Q: The target is a PLU-1-like domain protein from Leptospiraceae: MELPELETYFQTLTDLTDAIAVVNSPYESDFDFDIRQLEQYFADITSRPWETSDRDYFNLFSSHFTFHTKIVEEIIHEARRVLMPERRTYVKRLVAYHKHAEEWFAELQKKRRQFSQKDMVTA

The starting minibinder is: PVRGVDIDAFRAIQLRELERLDAAGLDEERANEESGEIMAALARIVLRRAGEELEADPDLSPEERRRELRRAWREFVDAMIEAHLEFYRRKARR

The two are predicted to dock like this:
């Protein structure tokens, strides 16, 4: 995996986490764009062979994605506690996103286990 | 620099936690999950402290407060990446 791809991915994840963590109703268009970019990145990374040299970056990515999903969960939880009718649609979209994000991450973890078991190879 | 938050202290905490998790012998998947949960807990503290400091300043507009909070967030995330990279550099030297 090329270093520029990882930098782009981390920037996208950071931007999405920032948009969600610093809650702002006007992020709707940026939110959808970032979600599609992240989805495409997960599809790309799970379809490619992994190299041993990428292991530390994938571990960093996995840690930061867990961090991201935990922040999203906390924001959803807080938004459900505080009645803010103007944010109701945004919260529904966060819940839908969170479900998709968990599904994408589960696929990534499946590939990671496969890589760890057998294809960690030819050292 | 971020008002009311010592980002270098949080970077040091995360690095120490990464070393603790490695010493505990967790598999990588579990260690990554724990690391992410720790970062989320630290982020909550950072956002709370920065938010309280920014709300205490009566001269800041709501837009200025949000901009400063976004900056605090980005500084924190960069520090977490730096802690992970330093952890991997140390591990590679062993």
């Amino acid at each position: 995996m090329e270093l520029p791809e990882l930098e782009t991915y981390f920037q996208t994840l950071t931007d999405l986490t920032d948009a969600i963590a610093v809650v702002n109703s006007p992020y709707e268009s940026d939110f959808d764009f970032d979600i599609r970019q992240l989805e495409q990145y997960f599809a790309d990374i799970t379809s490619r062979p992994w190299e041993t040299s990428d292991r530390d970056y994938f571990n960093l990515f996995s840690s930061h994605f867990t961090f991201h999903t935990k922040i999203v969960e906390e924001i959803i939880h807080e938004a459900r506690r505080v009645l803010m009718p103007e944010r109701r649609t945004y919260v529904k979209r966060l819940v839908a996103y969170h479900k998709h994000a968990e599904e994408w991450f589960a696929e990534l973890q499946k590939k990671r286990r496969q890589f760890s078991q057998k294809d960690m190879v030819t050292a | 620099p971020v008002r009311g938050v010592d980002i270098d202290a949080f970077r040091a905490i995360q690095l120490r936690e990464l070393e603790r998790l490695d010493a505990a012998g967790l598999d990588e998947e579990r260690a990554n999950e724990e690391s992410g949960e720790i970062m989320a807990a630290l982020a909550r503290i950072v956002l709370r402290r920065a938010g309280e400091e920014l709300e205490a300043d009566p001269d800041l507009s709501p837009e200025e407060r949000r901009r400063e909070l976004r900056r605090a967030w980005r500084e924190f995330v960069d520090a977490m990446i730096e802690a992970h990279l330093e952890f991997y550099r140390r591990k590679a030297r062993r």

A: All structures and binding effects here are computed, not measured, so they may be mistaken.

Q: What do E28F and Y88H do to the starting design?

A: The mutant is a poorer predicted binder. Glu28, on the binder's helix 2, forms a salt bridge with the target's Arg55 and a hydrogen bond with Asn59. Phenylalanine can do neither, and rests against Asn59, Ser62 and Arg112. On helix 3, histidine only grazes the target's Asp56, where Tyr88 packed. Either loss could matter.

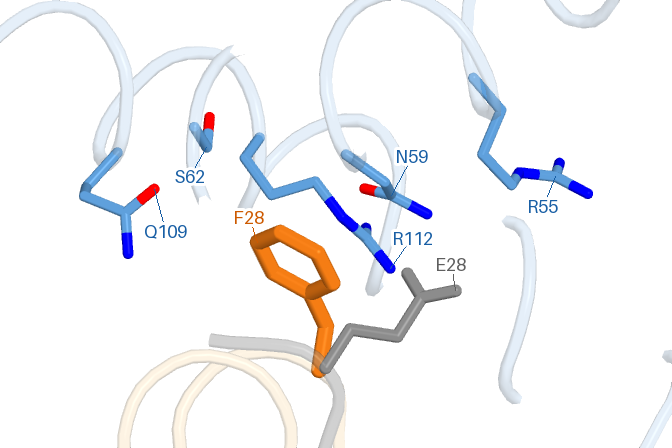
E28F near the target's Arg55, Asn59 and Arg112, with the old side chain gray, the new one orange and target residues blue. Throughout, dashed lines are the polar contacts of just the one model drawn; a bond that most other predictions lack is treated as absent in the text.

Q: What about E28Y with W73D?

A: This is a much poorer predicted binder, with no reliable placement on the target. Besides losing Glu28's salt bridge, it gives up helix 3's Trp73, which covers the target's Thr17, Asp18, Phe67 and Ile71. Aspartate plausibly suits neither that largely nonpolar patch nor the negative Asp18.

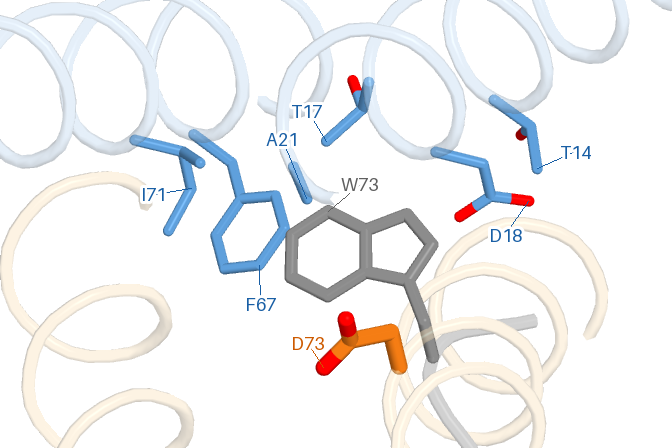
W73D beside the target's Thr17, Asp18, Phe67 and Ile71.

Q: And E29Q with G36M, both on helix 2?

A: They make a far poorer predicted binder, whose position is uncertain. Glutamine lacks the charge that pairs Glu29 with the target's Arg113. Gly36 lies just off the target's Ser63, Thr66 and Phe67, where methionine may not fit.

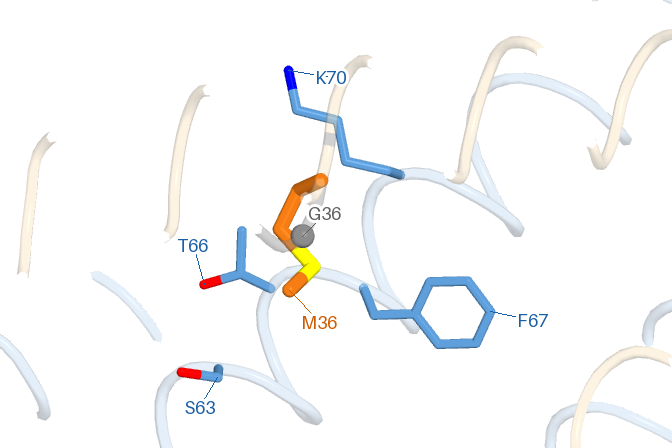
G36M facing the target's Ser63, Thr66 and Phe67.

Q: How do E28M and E29F fare?

A: The result is a much poorer predicted binder. Both new side chains pack against the target's Arg112, which also gains backbone hydrogen bonds, but the salt bridges to Arg55 and Arg113 vanish. Nonpolar packing seems a weak substitute on this positively charged patch.

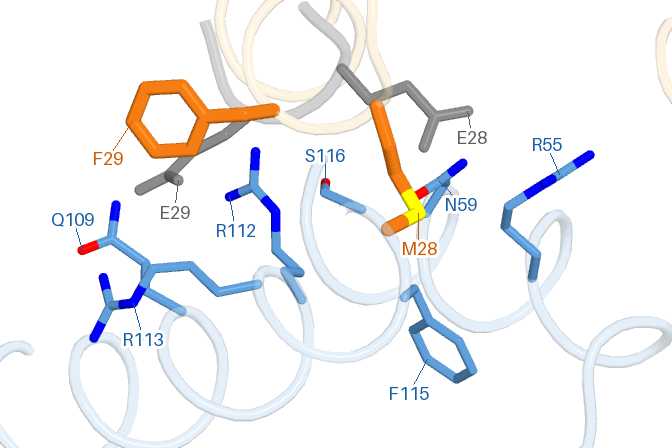
E28M and E29F near the target's Arg55, Arg112 and Arg113.

Q: What happens with L69F and Y88H on helix 3?

A: That gives a poorer predicted binder. Leu69 hardly reaches the target's Val22, whereas phenylalanine packs on Ala21. His88 keeps tyrosine's contact with the target's Asp56, but the binder's Asn32 loses its hold on Asn59. The contacts don't single out either mutation.

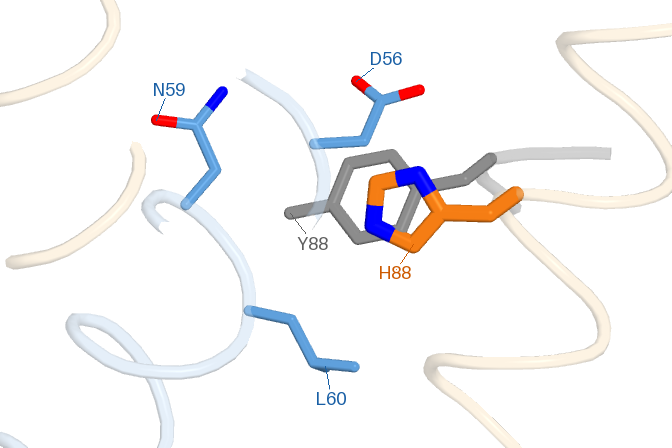
Y88H beside the target's Asp56, Asn59 and Leu60.

Q: What about E37W with M80F?

A: A far poorer predicted binder results, with no convincing bound arrangement. Glu37 on helix 2 lies against the target's Lys70, and Met80 on helix 3 brushes His64. Rigid rings may crowd spaces that flexible side chains can occupy.

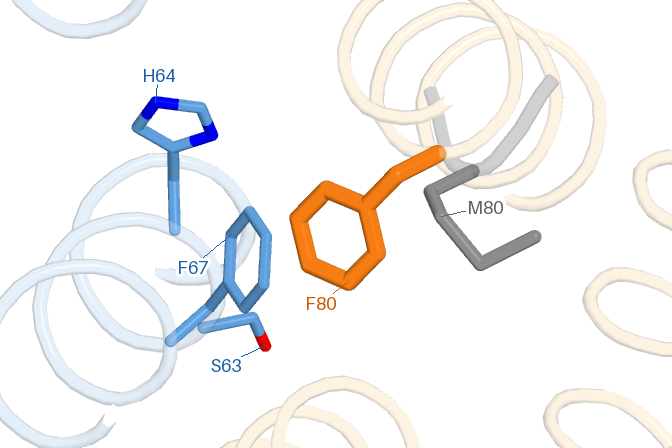
M80F near the target's Ser63, His64 and Phe67.

Q: And G36L with M39L?

A: This mutant is a much poorer predicted binder and cannot be placed confidently. Met39 on helix 2 packs on the target's Ser63, His64 and Phe67, and branched leucine may fit less well. As with methionine, added bulk at Gly36 could hold the helices apart, though neither change appears alone.

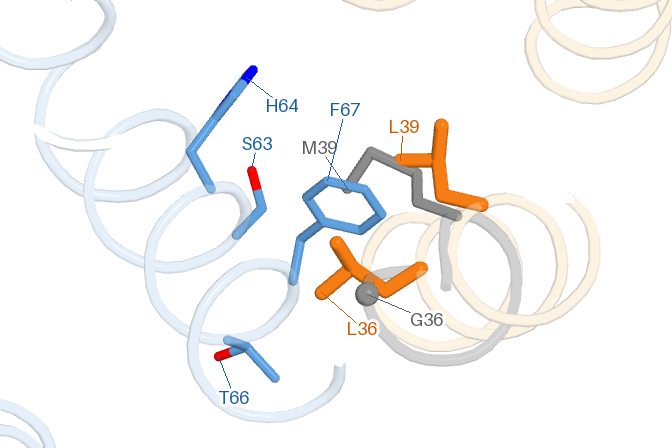
G36L and M39L facing the target's Ser63, His64, Thr66 and Phe67.

Q: How do R66Q and Y88W compare?

A: They yield a poorer predicted binder. Position 66 on helix 3 only skims the target's Val22, before and after. Trp88 keeps the packing on the target's Asp56, hydrogen bonds to it and reaches Tyr57. These added contacts leave the decline unexplained.

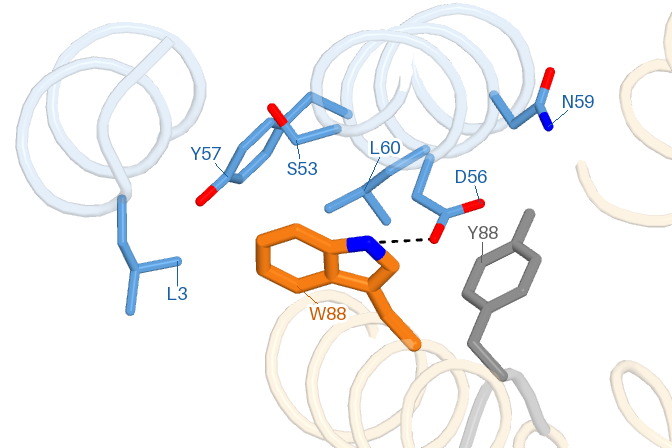
Y88W beside the target's Asp56 and Tyr57.

Q: What do N32D and R44N do on helix 2?

A: The mutant is about as good a predicted binder, so the start remains the best design so far. Asp32 keeps asparagine's hydrogen bond to the target's Ser63, loses the one to Asn59 and pairs with Arg112. Asn44 replaces arginine's salt bridge to the target's Glu74 with a hydrogen bond. Gains and losses may cancel.

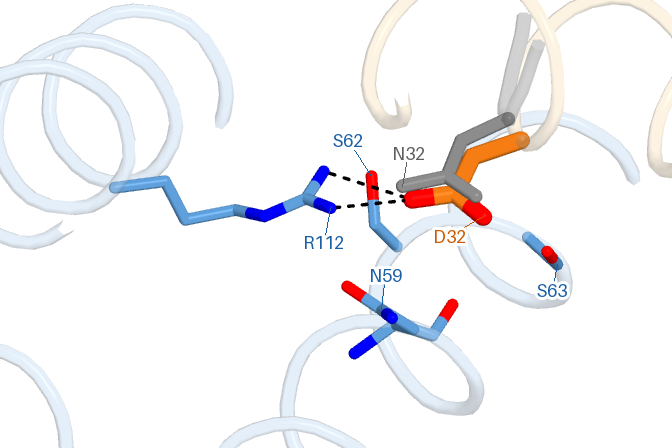
N32D among the target's Asn59, Ser62, Ser63 and Arg112.

Q: What about A40I with R74Y?

A: It is a far poorer predicted binder, lacking a dependable docked position. Ala40 on helix 2 sits against the target's Phe67, where isoleucine may be too large. On helix 3, tyrosine cannot reproduce Arg74's salt bridges to the target's Asp15 and Asp18.

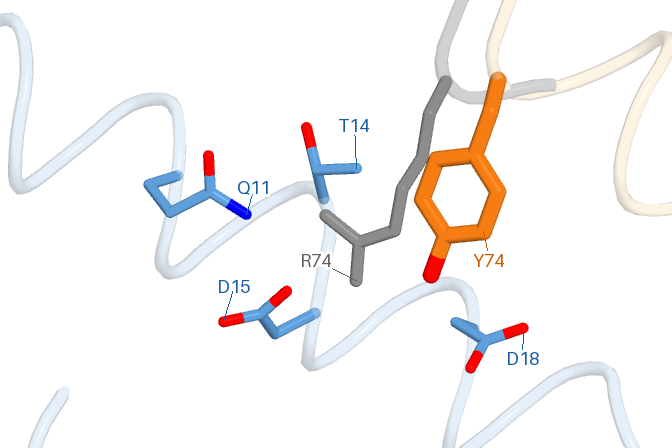
R74Y near the target's Gln11, Asp15 and Asp18.

Q: And E28F with I81F?

A: The pair makes a poorer predicted binder. Phe28 again forfeits the polar bonds to the target's Arg55 and Asn59. On helix 3, Phe81 adds the target's Phe10 to isoleucine's contact with His64. The binder shifts, and its Asn32 leaves Asn59 for Thr66, so the extra bulk may disturb the fit.

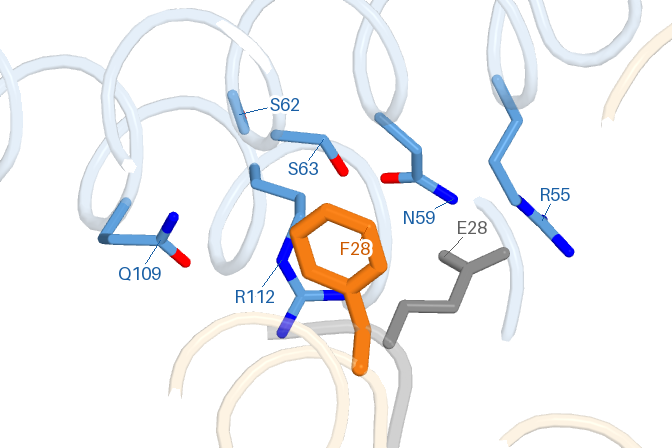
E28F near the target's Arg55, Asn59, Ser62 and Arg112.

Q: How do W73T and M80T fare?

A: This is a much poorer predicted binder, and where it would sit is unclear. Threonine is probably too small to replace Trp73 over the target's Phe67 and Ile71. Shortening Met80 beside the target's His64 could contribute too.

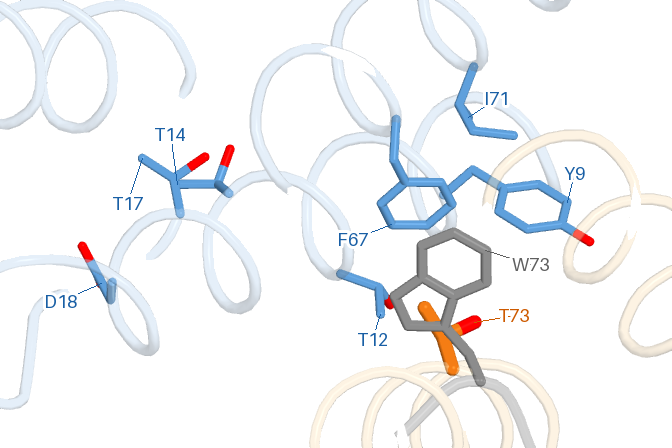
W73T near the target's Thr17, Phe67 and Ile71.

Q: What happens with N32H and R70Y?

A: The mutant is a better predicted binder and becomes the best design so far. His32 still packs on the target's Asn59, without asparagine's hydrogen bond to it, and makes a backbone hydrogen bond with Ser63. On helix 3, Tyr70 trades arginine's salt bridge to the target's Asp18 for packing on Val22, while the binder's Trp73 now hydrogen bonds to Asp18. That rearrangement may help, but the credit cannot be divided.

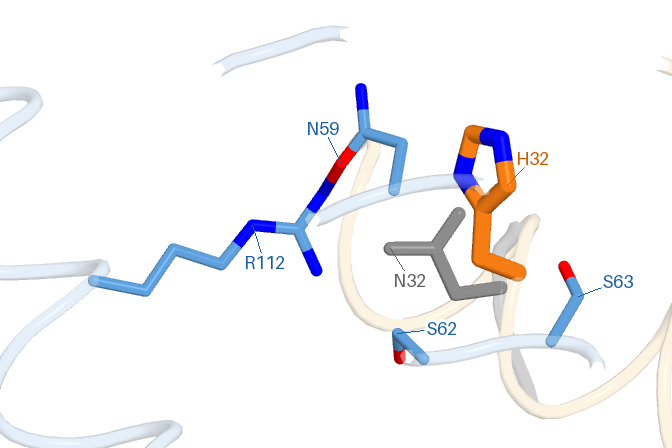
N32H among the target's Asn59, Ser62 and Ser63.

Q: What if that design takes E33I and R44F?

A: It becomes a far poorer predicted binder. On helix 2, Ile33 swaps a hydrogen bond to the target's Gln109 for packing on Phe105. Phe44 lies on the target's Ile71 and Glu74, losing the salt bridge. Since Asn44 was tolerated alongside N32D, keeping a polar partner for Glu74 may matter more than charge.

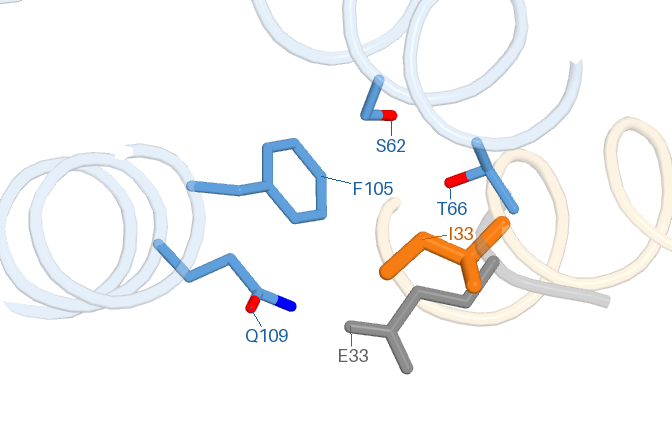
E33I near the target's Phe105 and Gln109.

Q: What about E28D with K91R?

A: They give a better predicted binder, and both are carried forward. The shorter Asp28 stays negative and hydrogen bonds to the target's Asn59, though the Arg55 salt bridge is absent here. Lys91 on helix 3 had no consistent partner, whereas arginine reaches the target's Asp56. That charge pair plausibly helps secure the helix end.

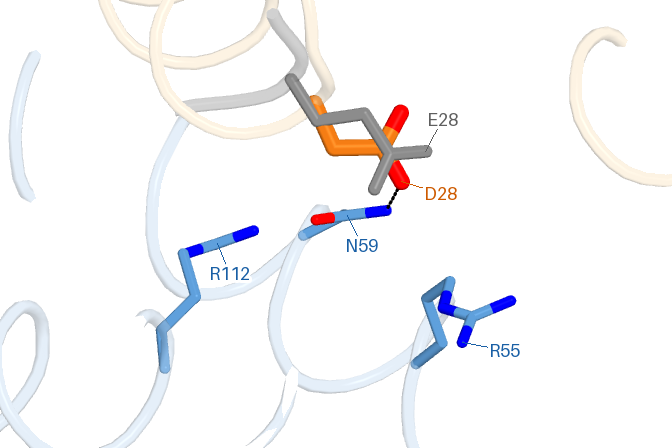
E28D beside the target's Arg55, Asn59 and Arg112.

Q: And H32N with L85R?

A: This is a better predicted binder, now the best design so far. The restored Asn32 hydrogen bonds to the target's Ser63 and Arg112, and adds Ser62 to histidine's packing partners. On helix 3, Leu85 scarcely met the target's Leu60, while arginine forms a salt bridge with Glu7. These polar links may outweigh some lost packing by the binder's Trp73.

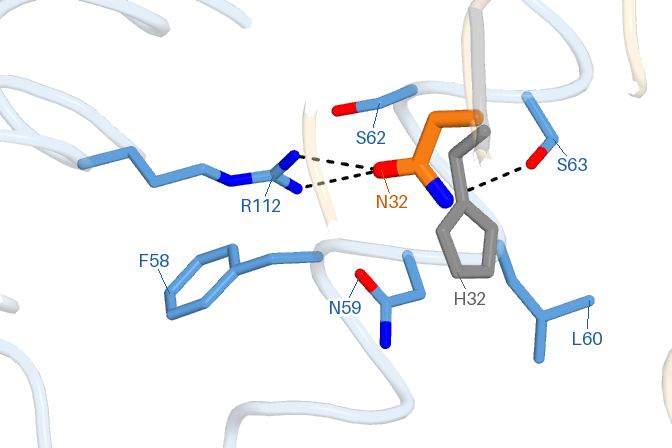
H32N among the target's Asn59, Ser62, Ser63 and Arg112.

Q: What do V77I and I81T do on helix 3?

A: They produce a poorer predicted binder. Ile77 packs on the target's Phe67, which valine only grazed. Thr81 keeps the target's Phe10 but exchanges packing on His64 for a hydrogen bond. A small polar group may cover that aromatic patch less well.

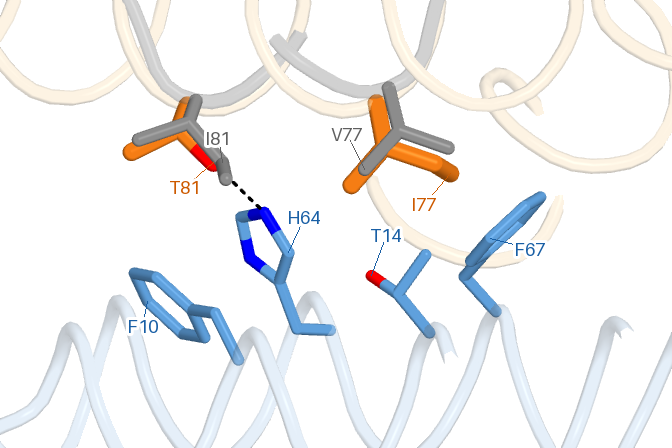
V77I and I81T near the target's Phe10, His64 and Phe67.

Q: How about A40M with W73Y?

A: The mutant is a much poorer predicted binder. Met40 keeps alanine's contacts with the target's Phe67, Lys70 and Ile71 and adds Glu74. Tyr73 retains tryptophan's partners, hydrogen bonds to the target's Thr17 and reaches Ile71. The binder's Arg74 loses its bond to Gln11, but the contacts hardly explain so large a drop.

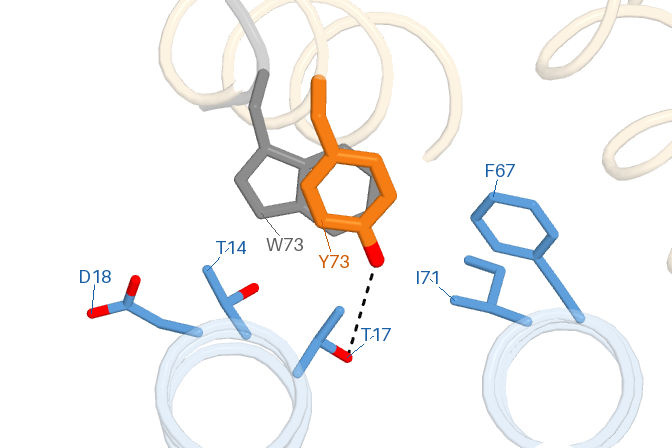
W73Y beside the target's Thr17, Phe67 and Ile71.

Q: Which design is best overall?

A: The one carrying E28D, R70Y, L85R and K91R, with Asn32 restored. It is a far better predicted binder than the start, with a confidently modelled interface: PVRGVDIDAFRAIQLRELERLDAAGLDDERANEESGEIMAALARIVLRRAGEELEADPDLSPEERRRELYRAWREFVDAMIEAHREFYRRRARR

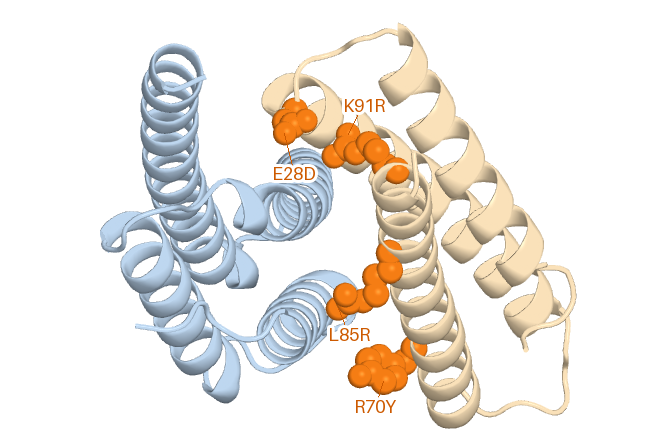
The final complex, with the target pale blue, the binder pale orange and side chains that differ from the start as orange spheres.

Q: What does this target want from a binder?

A: The predictions favor a snug nonpolar center. The binder's Met39, Ala40, Ala43, Trp73 and Phe76 surround the target's Phe67, while Ile81 covers Phe10 and His64.

Around it, they favor matched charges and hydrogen bonds. The binder's acidic Asp28 and Glu29 pair with the target's Arg55 and Arg113, and Asn32 bonds to Ser63 and Arg112. Binder arginines 44, 85 and 91 meet the target's Glu74, Glu7 and Asp56, and Arg74 bonds to Gln11. Binder tyrosines 70 and 88 pack by the target's Asp18 and Leu60, respectively.

They disfavor enlarging the binder's Gly36 or Ala40, replacing Trp73 or Tyr88, and exchanging its charged contacts for nonpolar bulk at 28, 29 or 44. Because the mutations come in pairs, each positional preference remains an inference.